# Mutating a minibinder against a LytR/AlgR family response regulator

The target is a response regulator of the LytR/AlgR family from Tropicibacter naphthalenivorans, possibly just one domain of it.

Target sequence: MALSVEDHYVRITTTKGQELILMRLSDAVREVGDTPGAQVHRSHWVSYSQVTAARREGDRAILTLSDGQELPVSRANVAKIKEAGLLPR

The site centres on an exposed target strand running from T52 to R56, with S49 and V51 just before it and the A84 to P88 stretch alongside. The binder has 90 residues, and its seventh strand pairs with this target strand through backbone hydrogen bonds.

Starting binder: EIRVYADRRRNLWYIEVDGDLLRVRARFRGGRLVATARPVPGPRRNRITDPRIESIRPIDPANDIYQIHVRWRFRGRDEEVFLFAKRPPQ

Structure prediction before any mutation:
């Protein structure tokens, strides 16, 4: 599962498709509860189970998801994905 | 520019490096994950050299998720990507 922000809507991406709902990203992240994952950008949350690849790009990173989507990981959030074991320290 | 294409059910990845492809395939053998990385032949000489699997280690044993560290050389630079394999269901 992945969450992303478009204007005032959150796009929810699952293995079954996509939905748009009117809510804040912080509220949508709270609704996914204990699903292992992280907000990797101000506009993106991703579950770790959807990550098929990761690579560094300078002091930032790129994640590849199950559907082929690439998500940028901002400099501020790279530490989170290192702590999750997606990139080495 | 690097791009990764994945078929997660077969633990198969294509890593595209400026139009050249590196194929990575993983499979479980005897309870361990093994992987190979090979340049894919094409109409032009593949500029990816020295592809190798640097390490394979579990990152989420409860969910059978393993990290595969792939390295190669391209145009005089050492490059890398981290791939995530999951044990396929029976």
């Amino acid at each position: 599962m992945a969450l992303s922000v478009e204007d005032h809507y959150v796009r929810i991406t699952t293995t079954k498709g996509q939905e748009l709902i009117l809510m804040r990203l912080s509220d949508a992240v709270r609704e996914v509860g204990d699903t292992p994952g992280a907000q990797v950008h101000r506009s993106h949350w991703v579950s770790y189970s959807q990550v098929t690849a990761a690579r560094r790009e300078g002091d930032r990173a790129i994640l590849t998801l199950s559907d082929g989507q690439e998500l940028p990981v901002s400099r501020a959030n790279v530490a989170k994905i290192k702590e999750a074991g997606l990139l080495p320290r | 520019e690097i791009r990764v294409y994945a078929d997660r059910r077969r633990n198969l990845w294509y890593i595209e490096v400026d139009g050249d492809l590196l194929r990575v395939r993983a499979r479980f053998r005897g309870g361990r994950l093994v992987a190979t990385a090979r340049p894919v032949p094409g109409p032009r000489r593949n500029r990816i050299t020295d592809p190798r699997i640097e390490s394979i280690r579990p990152i989420d044993p409860a969910n059978d998720i393993y990290q595969i560290h792939v390295r190669w050389r391209f145009r005089g630079r050492d490059e890398e990507v981290f791939l995530f394999a999951k044990r396929p269901p029976q």

Every structure and every effect on binding reported here is computed, not measured. Each step mutates the running best, initially the starting binder, and is compared with it.

## Step 1: E80Y

Binder E80, on the seventh strand, grazes target R55 and R56. Tyrosine here is predicted to impair binding. No reliable complex emerges, but losing a negative charge near two arginines may be the cost.

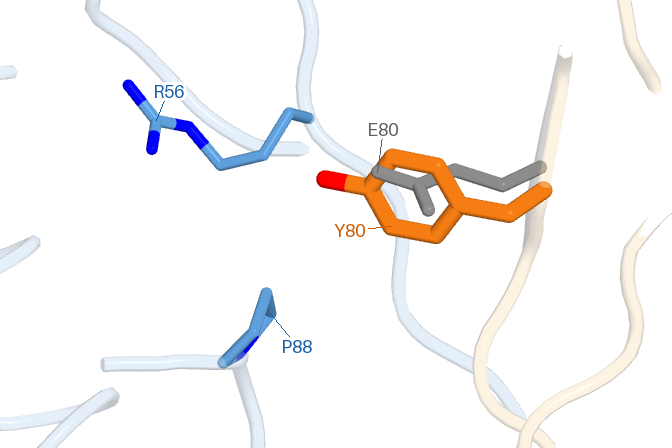
E80Y with target R56 and P88; in all close-ups the old side chain is gray, the new one orange and target residues blue. These views use one predicted model apiece and draw its polar contacts as dashes; the text goes by what most predictions agree on, which may be fewer bonds.

## Step 2: N63Q

N63 sits in a binder loop without lasting target contact. Lengthening it to glutamine leaves predicted binding about the same, and it is not kept. Q63 only brushes target P36 and S49, apparently too lightly to matter.

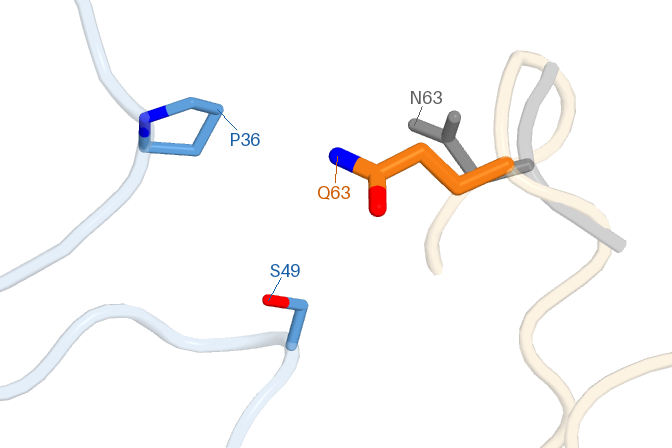
N63Q with target P36 and S49.

## Step 3: L83H

L83, on the binder's pairing strand, rests against target A53. Histidine is predicted to impair binding greatly. The model cannot place this variant with confidence; a polar ring may be a poor partner for alanine's methyl group.

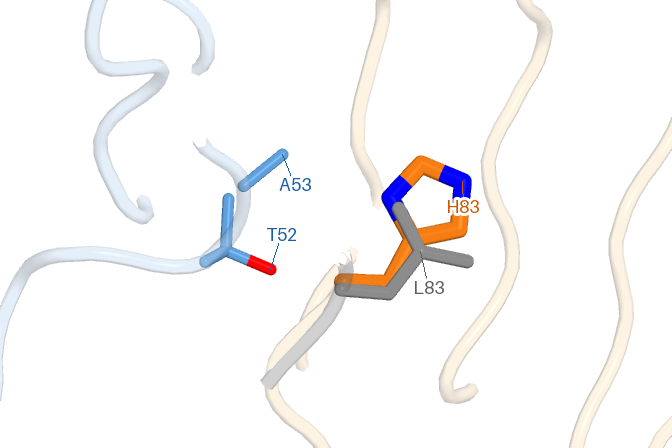
L83H with target T52 and A53.

## Step 4: Q67E

On the binder's sixth strand, Q67 hydrogen-bonds to the backbone of target G85. The change to glutamate is predicted to impair binding, and the pose becomes uncertain. Glutamate normally cannot donate a hydrogen bond, so it probably cannot satisfy a backbone carbonyl as glutamine can.

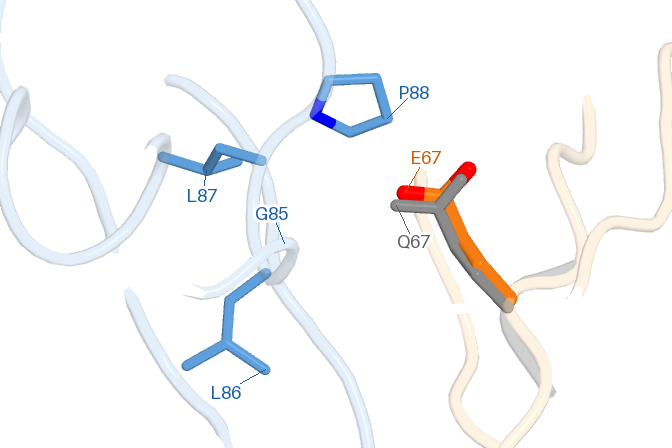
Q67E with target G85, L86, L87 and P88.

## Step 5: V4A + R8L + F84Y

Binder V4 touches target A53, while R8 lies against target T52 and bonds to the S49 backbone. Binder F84 covers target V51 to A54 and L86, and pairs its backbone with T52. Together the mutations are predicted to impair binding. With three changes and no dependable structure, the cause cannot be assigned.

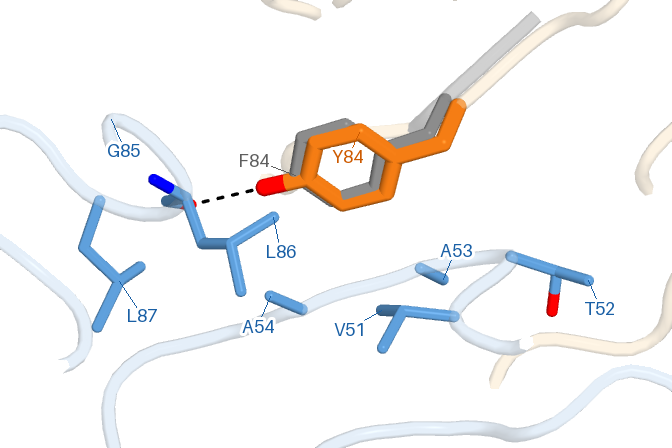
F84Y with target V51 to A54 and G85 to L87.

## Step 6: F82V

Binder F82 pairs its backbone with target A54 and sets its ring against A54, L87 and P88. Valine is predicted to impair binding. It preserves the backbone bond and still reaches L87 and P88, but no longer covers A54, suggesting that this spot needs a larger side chain.

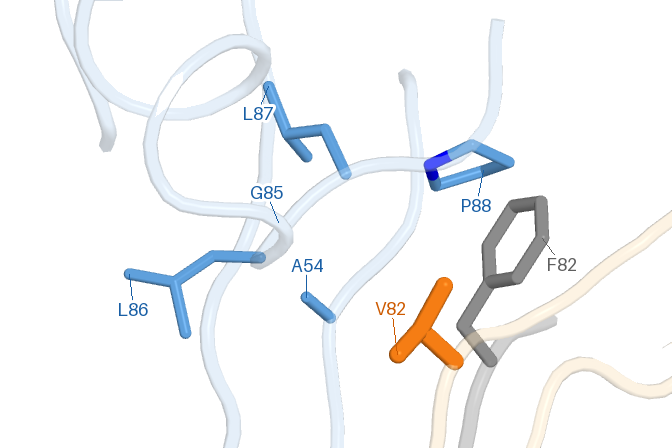
F82V with target A54 and G85 to P88.

## Step 7: Q67R

Binder Q67, the hydrogen-bond partner of target G85, now becomes arginine. This is predicted to improve binding and gives a new running best. R67 makes the same backbone bond, so the contacts do not explain the gain, though a long, charged donor may suit exposed carbonyls.

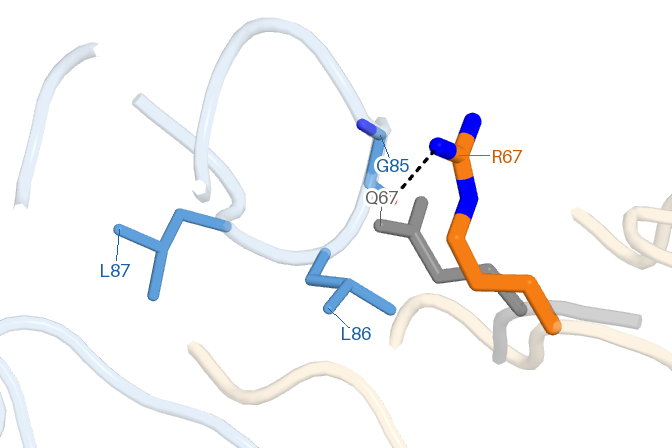
Q67R with target G85, L86 and L87.

## Step 8: A6S

A6, on the binder's first strand, touches target T52. Serine is predicted to improve binding and joins Q67R in the running best. Its hydroxyl adds a hydrogen bond to T52 while keeping the close fit, which plausibly outweighs the loss of a salt bridge between binder R3 and target E70.

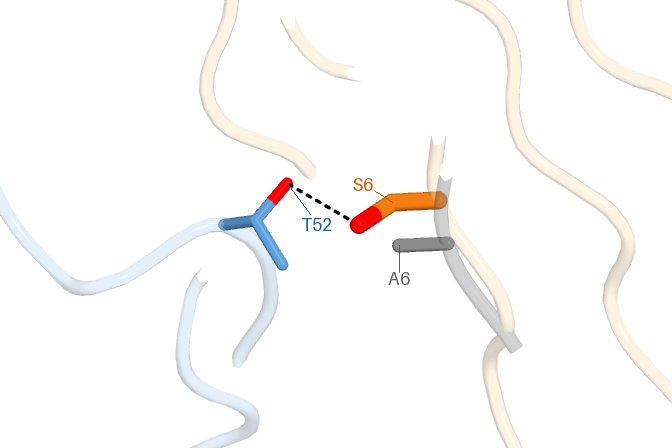
A6S with target T52.

## Step 9: W72F

Binder W72 lies on the sixth strand and has no persistent contact with the target. Predicted binding is essentially unchanged with phenylalanine, which is not adopted. F72 also stays clear of the interface, the likely reason it makes no difference.

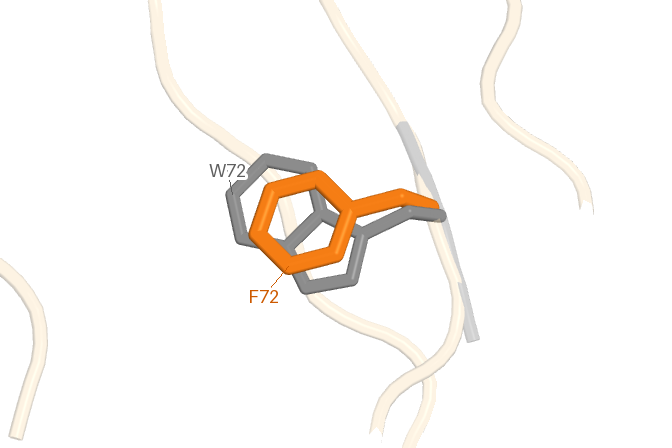
W72F, with no target residue near enough to draw.

## Step 10: I59A

I59, on the binder's fifth strand, leans on target G85. Trimming it to alanine is predicted to impair binding severely. A59 loses that contact, binder R67 leaves target P88, and binder F84 leaves target A54, although some contacts form elsewhere. The larger side chain may support this whole edge of the interface.

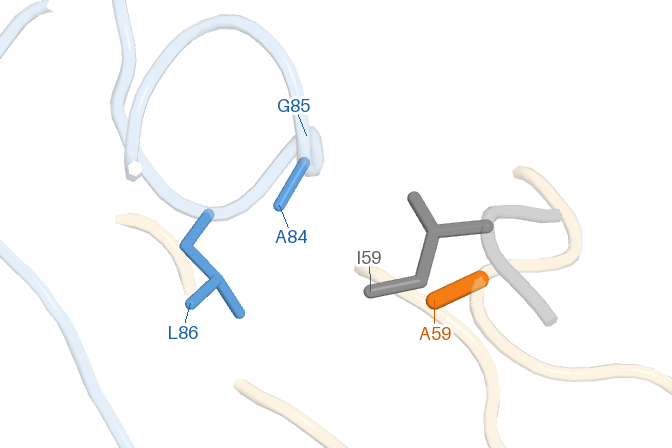
I59A with target A84, G85 and L86.

## Step 11: R3F + V81E + F84I

Binder R3 bonds to the backbone of target G68, binder V81 skims target A53 to R55, and binder F84 covers the patch around target T52. The combination is predicted to impair binding sharply. No trustworthy pose results. Two mutations fall on the pairing strand and could disturb it, but none is tested alone.

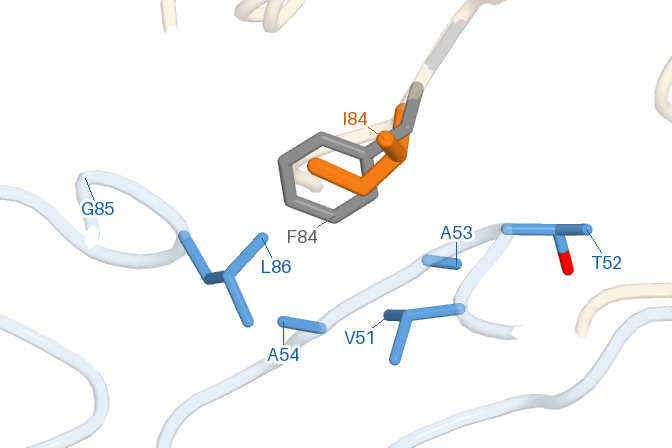
F84I with target V51 to A54, G85 and L86.

## Step 12: F84A

This step removes only the ring of binder F84, which contacts target V51 to A54 and L86. Predicted binding holds about level, and the running best stays. Alanine retains the backbone bond and contact with target T52, while binder R67 gains a bond to the target L87 backbone. Strand pairing appears to matter more here than the ring.

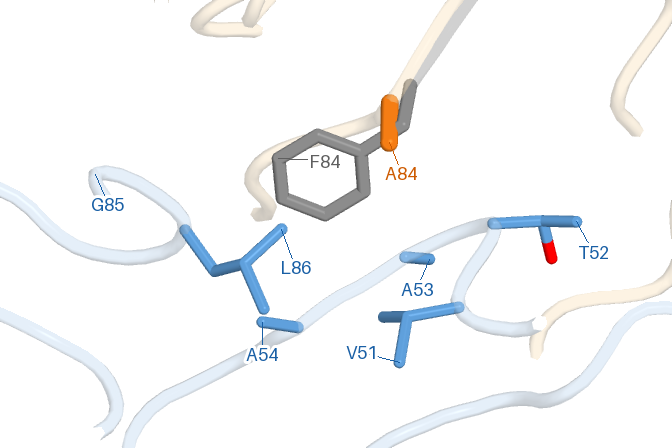
F84A with target V51 to A54, G85 and L86.

## Step 13: R67S

Binder R67 bonds to the target G85 backbone and lies against P88. Shortening it to serine is predicted to impair binding. S67 makes no consistent target contact, suggesting that a donor here also needs reach.

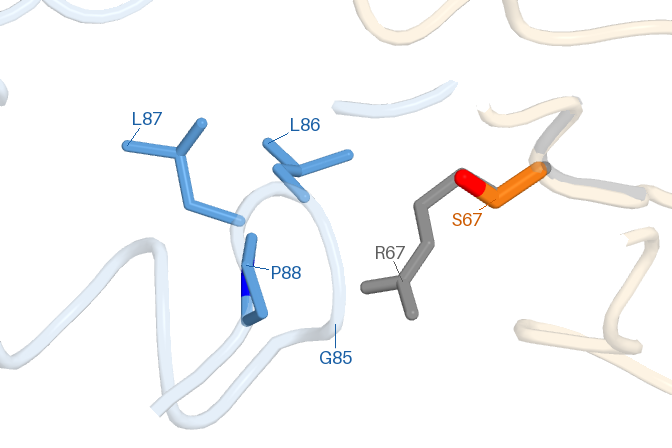
R67S with target G85 to P88.

## Step 14: R3K + R8E + R67E

The binder arginines R3, R8 and R67 bond to the target backbone at G68, S49 and G85, respectively. Replacing all three is predicted to impair binding greatly. E8 hydrogen-bonds to target T52 and S66, but K3 and E67 make only glancing contacts, and all three original backbone bonds are gone. The result fits the earlier loss with glutamate at binder position 67, though the other mutations may share the blame.

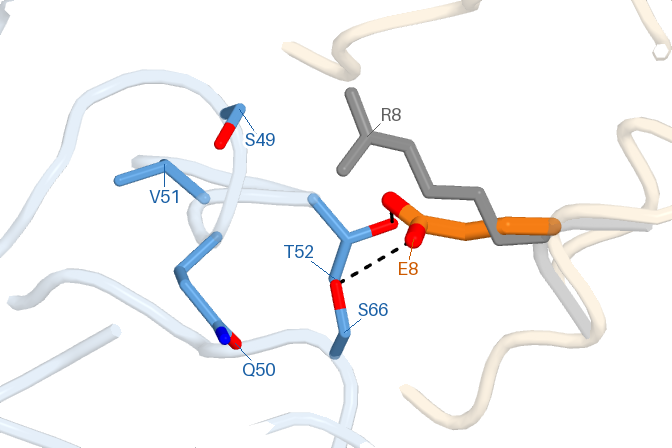
R8E with target S49 to T52 and S66.

## Step 15: F84H

Histidine replaces binder F84 over target V51 to A54 and L86. The prediction shows no real change in binding, so phenylalanine remains. H84 keeps the pairing with target T52 and most of the ring contacts, and adds hydrogen bonds to the target backbone at A53 and L86. These may simply offset the cost of burying a polar ring.

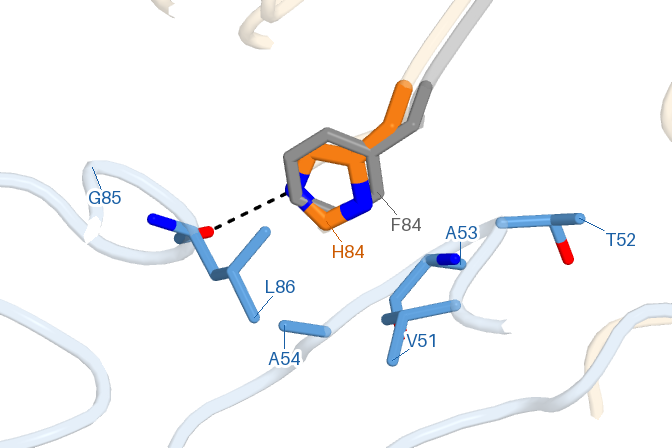
F84H with target V51 to A54, G85 and L86.

## Step 16: I59Q

Binder I59, resting on target G85, becomes glutamine. Binding is predicted to stay much the same, and the mutation is dropped. Q59 bonds to the backbone of target A84, and binder E80 gains a salt bridge with target R89. Such polar contacts may compensate for the lost packing in a way alanine cannot.

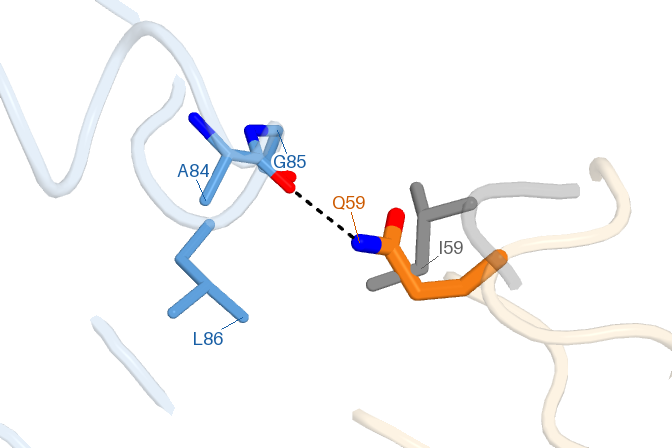
I59Q with target A84, G85 and L86.

## Step 17: I59L

Leucine now takes the place of binder I59 beside target G85. The predicted effect is neutral, so isoleucine stays. L59 maintains the G85 contact, although binder R67 loses target P88. Sufficient size seems to count for more than branching pattern.

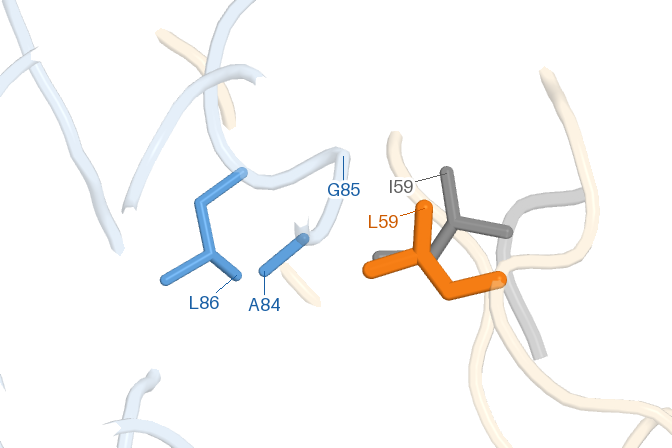
I59L with target A84, G85 and L86.

## Step 18: R3K + S6Q + F84L

Binder R3 bonds to the target G68 backbone, binder S6 bonds to target T52, and binder F84 spans target V51 to A54 and L86. This set leaves predicted binding roughly where it was and is not carried forward. K3 contacts the target only faintly, but Q6 preserves the T52 hydrogen bond, and L84 keeps the strand pairing while touching target V51, T52 and L86. Those retained contacts may explain the tolerance.

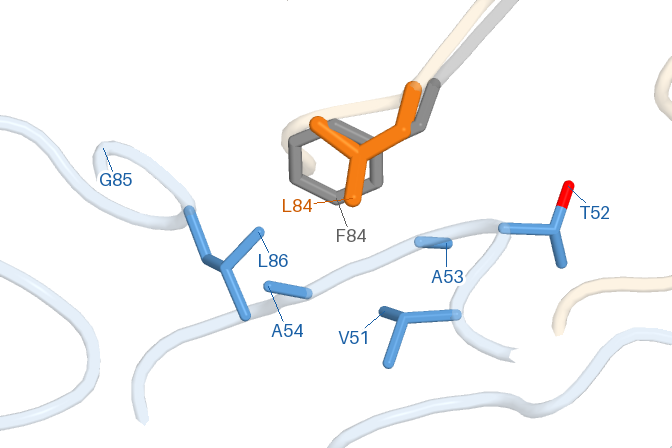
F84L with target V51 to A54, G85 and L86.

## Step 19: T49R + I65F + A85P

Binder T49 and A85 sit in loops and I65 on the sixth strand, none in regular contact with the target. The trio is predicted to improve binding and becomes the running best. F65 now reaches target L86, while R49 and P85 stay off the target. Binder R3 regains its salt bridge with target E70, and binder S6 loses its bond to target T52. The new hydrophobic contact is a plausible contributor, but proline could also stiffen the loop, and no mutation is isolated.

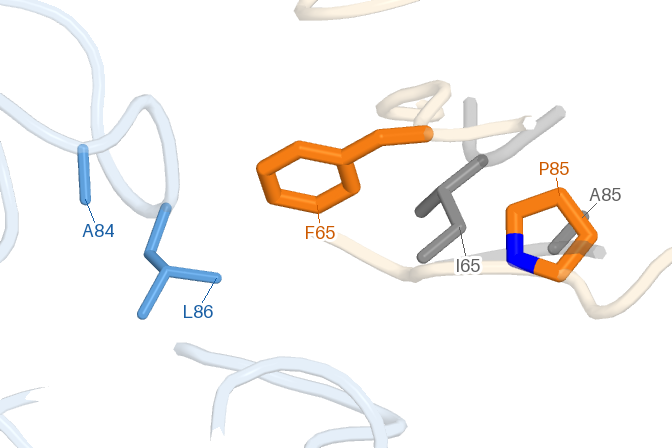
I65F and A85P with target A84 and L86.

## The final design

The best design carries A6S + T49R + I65F + Q67R + A85P. It is predicted to bind far better than the starting binder, with a confidently modelled interface.

Final binder: EIRVYSDRRRNLWYIEVDGDLLRVRARFRGGRLVATARPVPGPRRNRIRDPRIESIRPIDPANDFYRIHVRWRFRGRDEEVFLFPKRPPQ

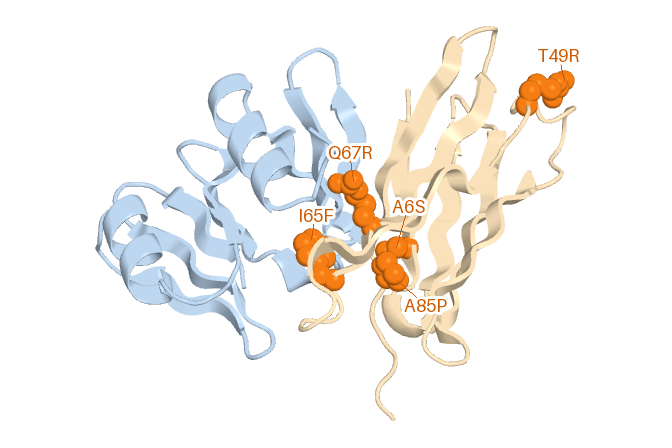
The final complex, with the target pale blue, the binder pale orange and side chains that differ from the start as orange spheres.

## What this target wants

The predictions favor a binder strand paired with target T52 and A54, here through the backbones of binder F84 and F82. Binder position 82 prefers phenylalanine to valine against target A54, L87 and P88, and position 83 prefers leucine to histidine beside target A53. Position 84 is more forgiving, accepting alanine or histidine despite the many contacts of its original ring.

Along target G85 to P88, the predictions favor a long hydrogen-bond donor at binder position 67, with arginine the best tried. Binder position 59 needs a side chain of some size, whether isoleucine, leucine or glutamine. Phenylalanine at binder position 65, against target L86, is supported only as part of a combination.

Around target T52, serine is favored over alanine at binder position 6, although its hydrogen bond does not persist in the final model. Binder R8 and W13 supply hydrogen bonds there, while binder R3 and E80 form salt bridges with target E70 and R56. The single mutations to avoid, by these predictions, are alanine at binder position 59, histidine at 83, glutamate or serine at 67, valine at 82 and tyrosine at 80.